The starting design is an 87-residue minibinder that lays two helices against its target, a twin-arginine translocation signal domain-containing protein from Paracoccaceae.

Target: MWWSDRRGFLAAVGAVALAGCGFRPVYGPGGTGRALRNAVRADDPVSRADFQFLHALEDLLGRPTAPRFALDYRIETHERGGGVVQNFGATRVQLFGTLHFTLTDIGTGATLAEGEVAGNTVYSTTGTQLSTMTAAEDAELRLMRMLADSLVTRLYTEPGIPAE

Starting design: SLFERIKRELIRYLRRRIRQNRKEIRQVQREIRQEEREEQQAKEQGKYDRRSRLEFKIEKEDLQEKLIKVIIQLIQNIILLKIVLAL

This is the structural model for those sequences.
């Protein structure tokens, strides 16, 4: 996965280093993160994935005690891989997720940001049916956390959101 | 014979799978009861707002789906065992 493209890996390592040098704490003073903290009201969840995403989002941004922004979101997932196993043994399933979002200023109704973020993770299909279902649930949780992190990072770098 | 050896090993495997399926069913049933207890506690503590109600509903639906899938696997293994025993 992360070793499948060595040029991509080296670019990712370099991007992290550059981000570290010019990257501000997303929850620190004076950044866009201050405007977002405790201020984002997301749509009600309707699935396990939605709840996992929402919990992760609130871990990053806090509960919306003083909502200034409305977040509309839609999460799509799909699985790929996990070929037929000729013998009883492990196969690998890749779980992909895409979060489509729109952030709106509640007071003005203006769209401040919109787009999508994506991520993926993997899990093994081994053992019993129950253990496979548990592995898939864990992978979904990891994926929802990745999508929430990606969204928060995207929003903190969005120039249309007030830095207060 | 080779046939008889393979048949015995398949019977042993299927019986083990059936035991495992029954254990998994009991595990999921315990999880459902725990979720129901947590929901009742939330009602008694006044922490049963619309968001919590949706979360409990979704979790219970997911657990019921999990239970159904394991029950189907149990039934499939029982049917297959009956077929193998008739050979």
């Amino acid at each position: 996965m992360w070793w499948s493209d060595r040029r991509g890996f080296l670019a990712a390592v370099g991007a992290v280093a550059l981000a570290g040098c010019g990257f501000r704490p997303v929850y620190g003073p004076g950044g866009t993160g201050r405007a977002l903290r405790n201020a984002v009201r997301a749509d009600d969840p309707v699935s396990r994935a939605d709840f996992q995403f929402l919990h992760a989002l609130e871990d990053l941004l806090g509960r919306p005690t003083a909502p200034r922004f409305a977040l509309d979101y839609r999460i799509e997932t799909h699985e790929r891989g996990g070929g037929v196993v000729q013998n009883f043994g492990a196969t690998r399933v890749q779980l992909f997720g895409t979060l489509h979002f729109t952030l709106t200023d509640i007071g003005t109704g203006a769209t401040l940001a919109e787009g999508e973020v994506a991520g993926n993770t993997v899990y093994s299909t081994t053992g019993t049916q129950l253990s496979t279902m548990t592995a898939a649930e864990d992978a979904e949780l990891r994926l929802m956390r990745m999508l929430a992190d990606s969204l928060v990072t995207r929003l903190y770098t969005e120039p249309g959101i007030p830095a207060e | 014979s080779l046939f008889e050896r393979i048949k015995r090993e398949l019977i042993r495997y299927l019986r083990r799978r059936i035991r495992q399926n029954r254990k998994e069913i009991r595990q999921v049933q315990r999880e459902i009861r725990q979720e129901e207890r947590e929901e009742q506690q939330a009602k008694e503590q006044g922490k049963y707002d619309r968001r919590s109600r949706l979360e409990f509903k979704i979790e219970k639906e997911d657990l019921q789906e999990k239970l159904i899938k394991v029950i189907i696997q149990l039934i499939q293994n029982i049917i297959l065992l009956k077929i193998v025993l008739a050979l």

The binder's second helix does most of the work. Its Arg50 through Asp62 cover a patch around the target's Arg48, Phe51 and His55 and the loop from Asp44 to Ser47. Farther along, its Lys66, Lys69 and Gln73 reach a second target patch, from Thr128 to Glu137, where the first helix also rests. Every structure here, like every gain, loss or neutral effect, is a computational estimate rather than a measurement. Each mutant is made from, and compared with, the best design so far, called the parent.

## Glu55 to Leu

Changing the binder's Glu55 to Leu is predicted to destabilize the complex. The glutamate lies against the target's Phe51 and hydrogen-bonds to its His55. Leucine cannot make that bond, a plausible cause, though the mutant has no reliable pose to inspect.

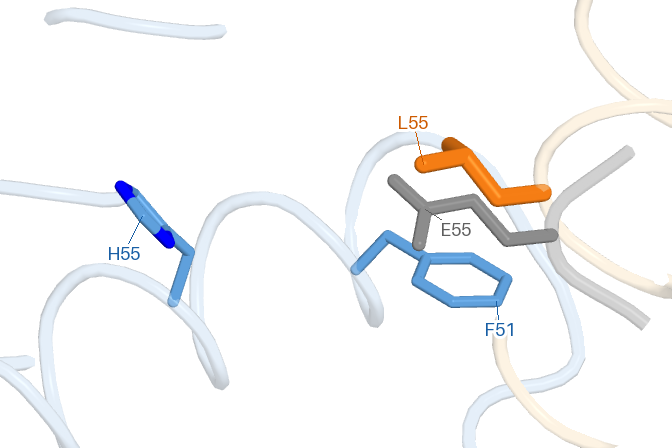
Glu55 to Leu beside target Phe51 and His55, with the old side chain gray, the new one orange and target residues blue. Throughout, dashed lines are the polar contacts of just the one model drawn; the text counts only contacts that most of the models share.

## Leu54 to Arg

With Leu54 to Arg, the design is far less likely to bind, by the model. Leucine gives the target's Phe51 a nonpolar partner. A long, charged arginine may suit that spot poorly, but the mutant cannot be placed with confidence.

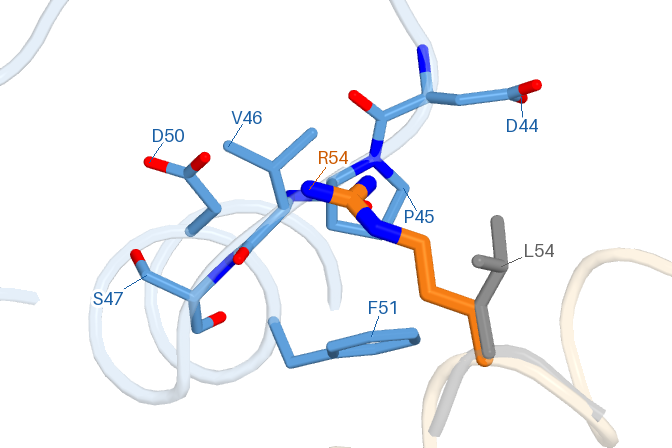
Leu54 to Arg, overlaid on the parent's pose, near target Asp44 to Ser47, Asp50 and Phe51.

## Val70 to Thr

Val70 to Thr, on the second helix, leaves predicted stability about the same. Valine only grazes the target's Gln129 and Met133, so there seems little to lose. The pose shifts, threonine finds no consistent partner, and the parent stays.

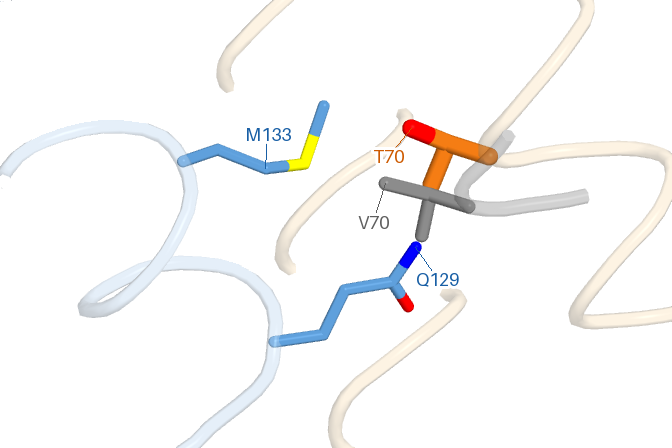
Val70 to Thr near target Gln129 and Met133.

## Glu24 to Arg

On the first helix, Glu24 to Arg is predicted to destabilize the complex severely. Glutamate hydrogen-bonds to the target's Thr128 and rests on its Leu130. Reversing the charge and lengthening the side chain probably disrupts this arrangement, although no dependable pose emerges.

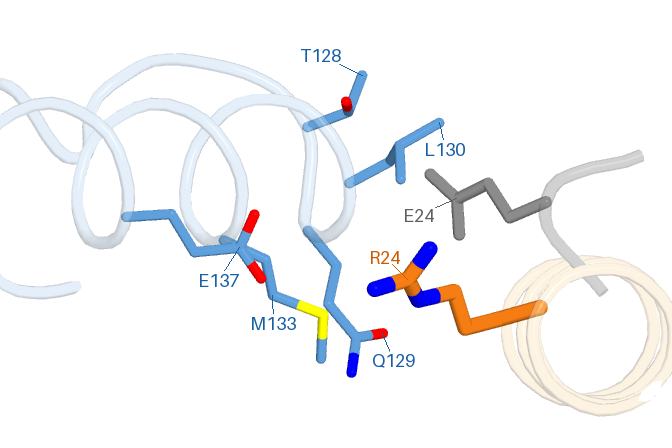
Glu24 to Arg with target Thr128, Gln129, Leu130, Met133 and Glu137.

## Gln73 to Glu

Gln73 to Glu is predicted to stabilize the complex and is carried forward. Glutamine sits against the target's Gln129, whereas the similarly sized but charged glutamate just brushes that residue and Thr128. These contacts do not explain the gain.

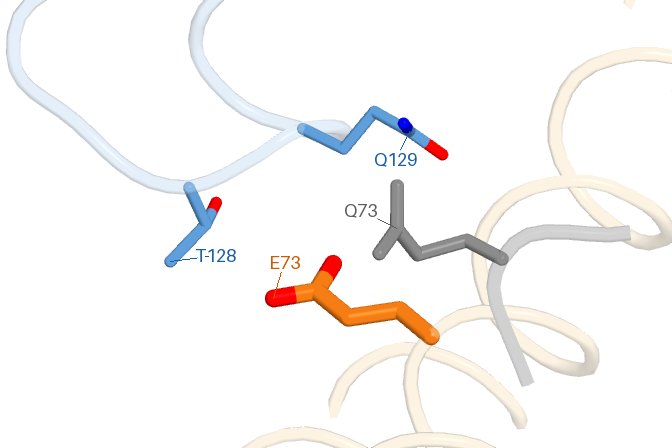
Gln73 to Glu beside target Thr128 and Gln129.

## Asp62 to Tyr

By the model, Asp62 to Tyr makes binding more likely, and this mutant becomes the parent. Aspartate forms a salt bridge with the target's Arg48. Tyrosine instead lies against both Arg48 and Glu137 and hydrogen-bonds to the latter, so its reach across the two patches may be the advantage. Elsewhere, binder Leu54 and Ile58 gain contacts with the target loop, while Arg51 and Leu54 leave target Phe51 and Glu24 loses its bond to target Thr128.

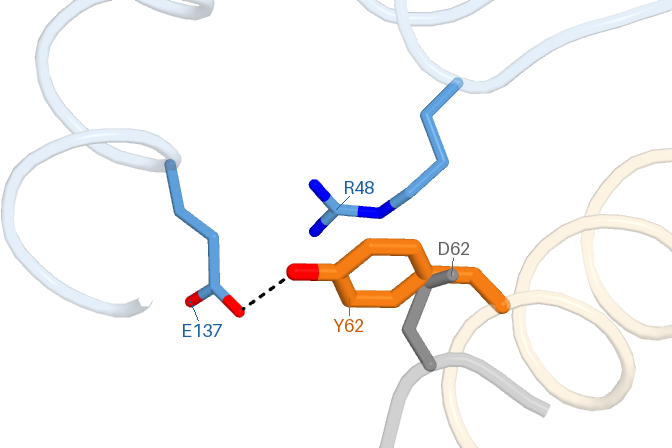
Asp62 to Tyr with target Arg48 and Glu137.

## Glu55 to Asp

Shortening Glu55 to Asp is predicted to destabilize the complex greatly. The charge survives, so charge alone is apparently not enough. One methylene fewer may put the target's His55 and Phe51 out of reach, though the pose is too uncertain to tell.

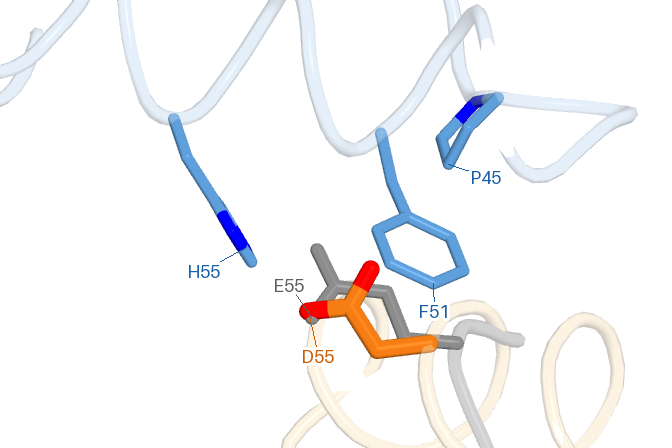
Glu55 to Asp, overlaid on the parent's pose, near target Pro45, Phe51 and His55.

## Glu55 to Asn

The Glu55 to Asn mutant is less likely to bind, by the model. Asparagine still touches the target's Phe51 but loses both the packing and the hydrogen bond with His55. Binder Glu24 regains its bond to target Thr128, apparently without making up the difference.

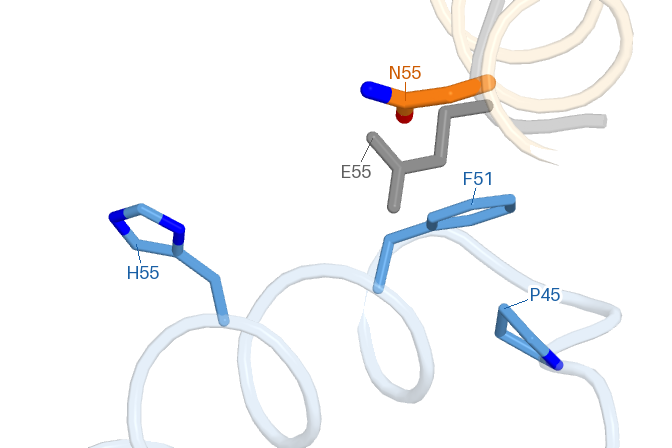
Glu55 to Asn near target Pro45, Phe51 and His55.

## Glu24 to Asp

Glu24 to Asp is predicted to stabilize the complex and joins the parent. Either acid rests on the target's Leu130. The new contacts lie elsewhere: binder Tyr62 reaches target Met133, and binder Glu73 meets target Thr128. Perhaps the shorter side chain lets the neighbouring helix settle closer.

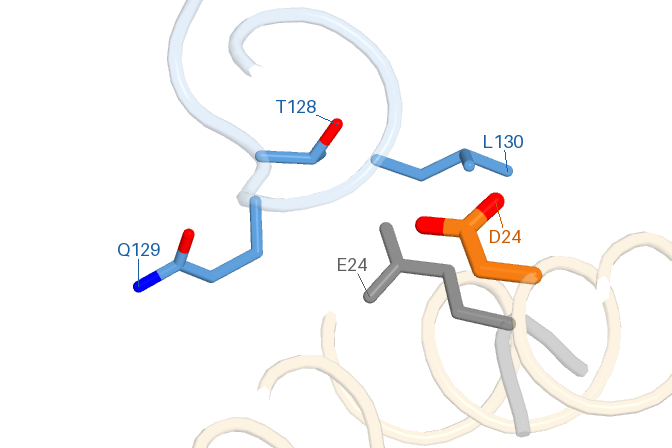
Glu24 to Asp beside target Thr128, Gln129 and Leu130.

## Asp24 to Ile

Taking Asp24 to Ile makes binding less likely, by the model. Isoleucine touches more of the target, adding Gln129 and Met133 to Leu130, but the pose moves and the binder's Tyr62 and Lys69 both lose Met133. The branched hydrophobe seems to gain its packing at their expense.

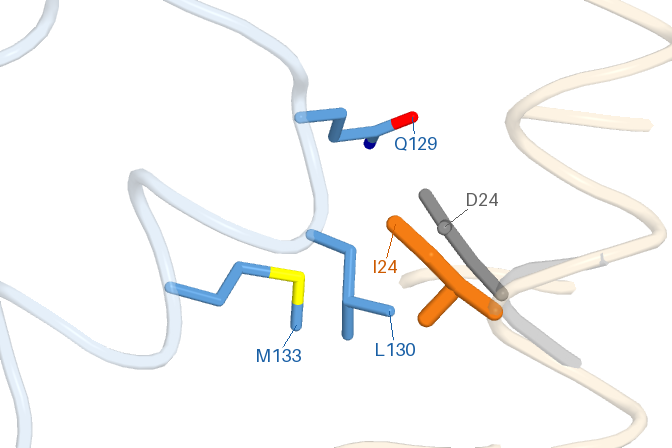
Asp24 to Ile, with the parent overlaid on the new pose, near target Gln129, Leu130 and Met133.

## Positions 58, 69 and 73

Together, Ile58 to Val, Lys69 to Phe and Glu73 to Phe have little predicted effect on stability, and none is kept. Of isoleucine's broad footprint on the target, valine retains only Arg48. The phenylalanines at 69 and 73 lie on target Met133 and Gln129 respectively, and the glutamate's bond to the Gln129 backbone disappears. Gains and losses may cancel, but they cannot be separated here.

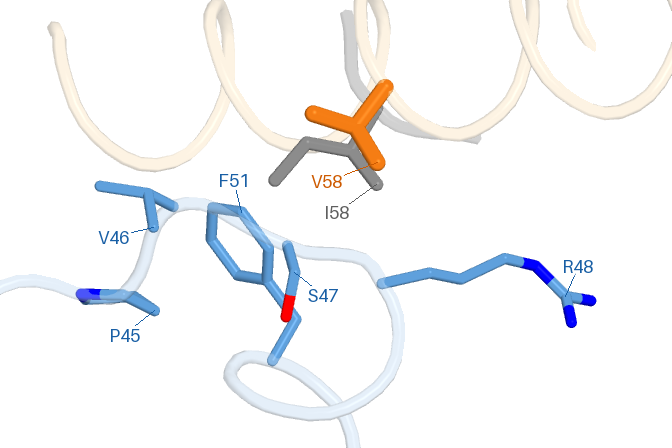
Ile58 to Val with target Pro45 to Arg48 and Phe51.

## Ile58 to Trp

Enlarging Ile58 to Trp is predicted to destabilize the complex. Tryptophan keeps the target's Val46, Ser47 and Phe51 but loses Pro45 and Arg48. Target Glu137 also loses its hydrogen bond to binder Tyr62 and ends up near the like-charged binder Glu59, suggesting that the bulky ring disturbs the fit along the helix.

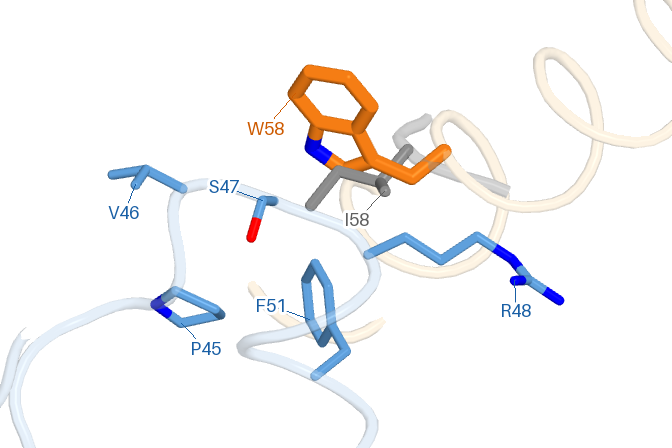
Ile58 to Trp with target Pro45 to Arg48 and Phe51.

## Positions 17, 51 and 70

The mutant combining Arg17 to Met, Arg51 to Ile and Val70 to Asn is more likely to bind, by the model, and all three edits carry forward. Methionine gives up a hydrogen bond to the target's Gly127 backbone and only skims that loop. Isoleucine trades a salt bridge with target Glu58, and contact with target Leu54, for packing against Asp44, Pro45 and Phe51. Asparagine keeps valine's contact with target Leu130, hydrogen-bonds to its backbone and also touches Gln129. No single edit can take the credit.

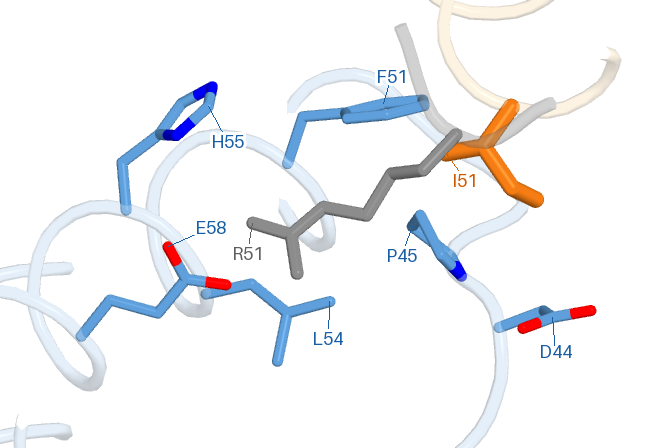
Arg51 to Ile among target Asp44, Pro45, Phe51, Leu54, His55 and Glu58.

## Leu54 to Lys

Predicted stability hardly changes with Leu54 to Lys, so leucine stays. Lysine preserves the contact with target Phe51 and adds a hydrogen bond to the Pro45 backbone. Positive charge is therefore tolerable here; arginine's poor showing may reflect its bulkier tip, or a parent that still had Arg51 one turn away.

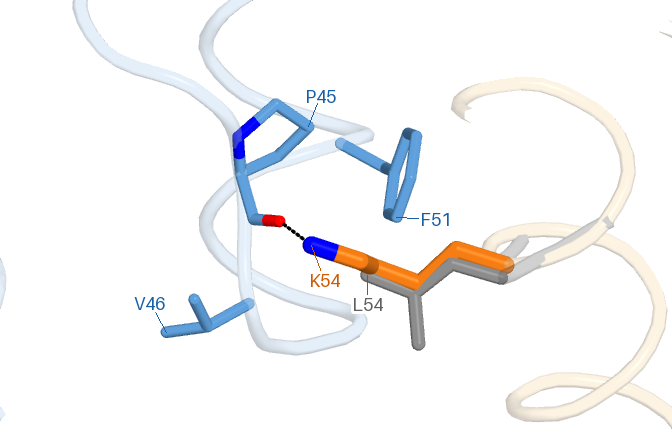
Leu54 to Lys beside target Pro45, Val46 and Phe51.

## Asn70 to Ile

Asn70 to Ile is predicted to destabilize the complex. Isoleucine still meets the target's Leu130 but cannot bond to its backbone, and it loses Gln129. The bond from binder Asp24 to target Thr128 goes too, suggesting that the amide helps seat both helices on this patch.

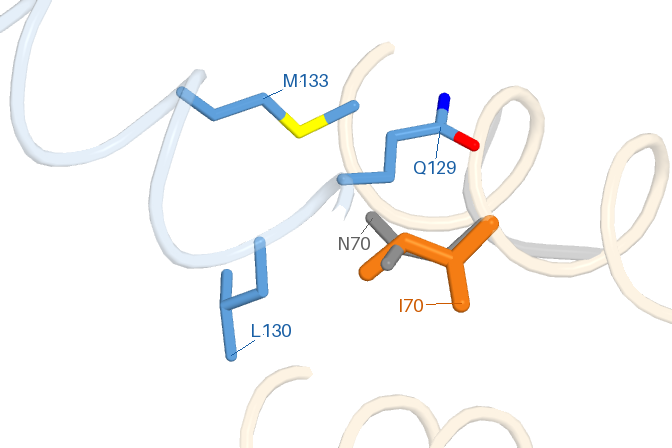
Asn70 to Ile, with the parent overlaid on the new pose, near target Gln129, Leu130 and Met133.

## Glu55 to Val

Glu55 to Val leaves the design much less likely to bind, by the model. No trustworthy pose results, but a short, nonpolar valine has no way to replace glutamate's hydrogen bond to the target's His55.

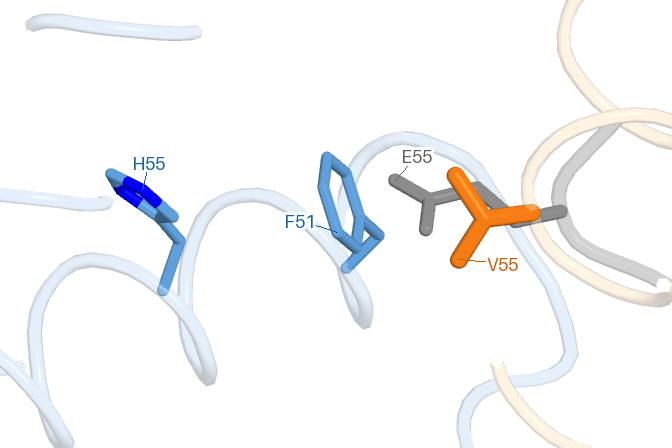
Glu55 to Val beside target Phe51 and His55.

## Positions 51, 55 and 59

Combining Ile51 to Leu, Glu55 to Ile and Glu59 to Tyr is predicted to destabilize the complex sharply. The edits reshape a contact with the target's Phe51 and remove the acids that pair with its His55 and Arg48. Losing Glu55 is a likely contributor, given the single mutants, but the pose is unreliable and the blame cannot be divided.

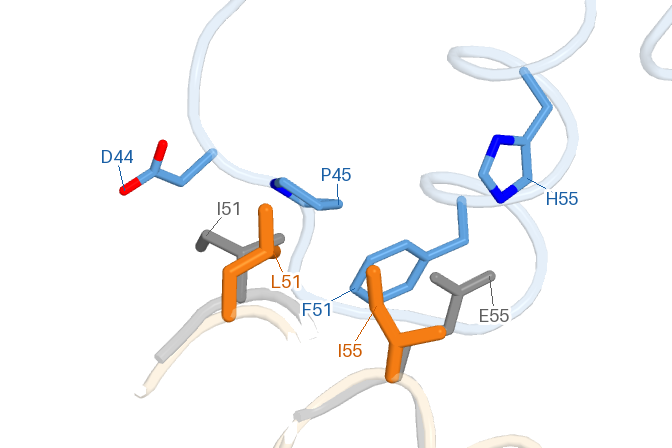
Glu55 to Ile and Ile51 to Leu, overlaid on the parent's pose, near target Asp44, Pro45, Phe51 and His55.

## Ile51 to Met

With Ile51 to Met, binding is about as likely as before, by the model. Both hydrophobic side chains cover the target's Asp44, Pro45 and Phe51, suggesting some freedom of shape here. The parent keeps isoleucine.

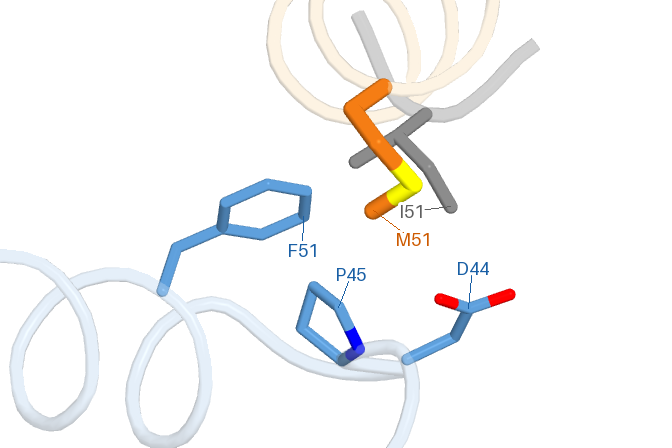
Ile51 to Met with target Asp44, Pro45 and Phe51.

## The final design

The best design overall carries Arg17 to Met, Glu24 to Asp, Arg51 to Ile, Asp62 to Tyr, Val70 to Asn and Gln73 to Glu. By the model, it is far more likely to bind than the start, and its interface is confidently predicted.

Final design: SLFERIKRELIRYLRRMIRQNRKDIRQVQREIRQEEREEQQAKEQGKYDRISRLEFKIEKEYLQEKLIKNIIELIQNIILLKIVLAL

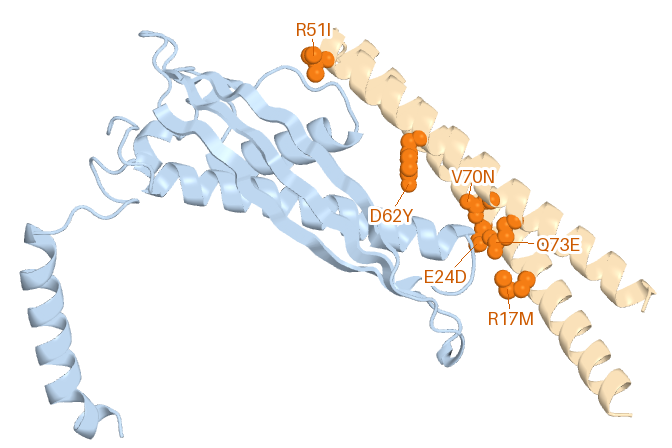
The whole final complex, with the target pale blue, the binder pale orange and side chains that differ from the start as orange spheres.

## What the target wants

Around the target's Phe51, the predictions favor hydrophobic packing beside a well-placed acid. On the binder, that means isoleucine or methionine at 51, leucine or lysine at 54, isoleucine at 58 and, above all, glutamate at 55 to reach target His55. Binder Arg50, Glu59 and Lys66 keep salt bridges to target Asp44, Arg48 and Glu137 respectively, though none is tested alone. Tyrosine at binder position 62 links the two patches.

Around the target's Thr128 to Leu130, the predictions favor polar binder side chains that both pack and hydrogen-bond: aspartate at 24, asparagine at 70 and glutamate at 73. They argue against every tested replacement of Glu55, arginine at 24 or 54, tryptophan at 58, and isoleucine at 24 or 70.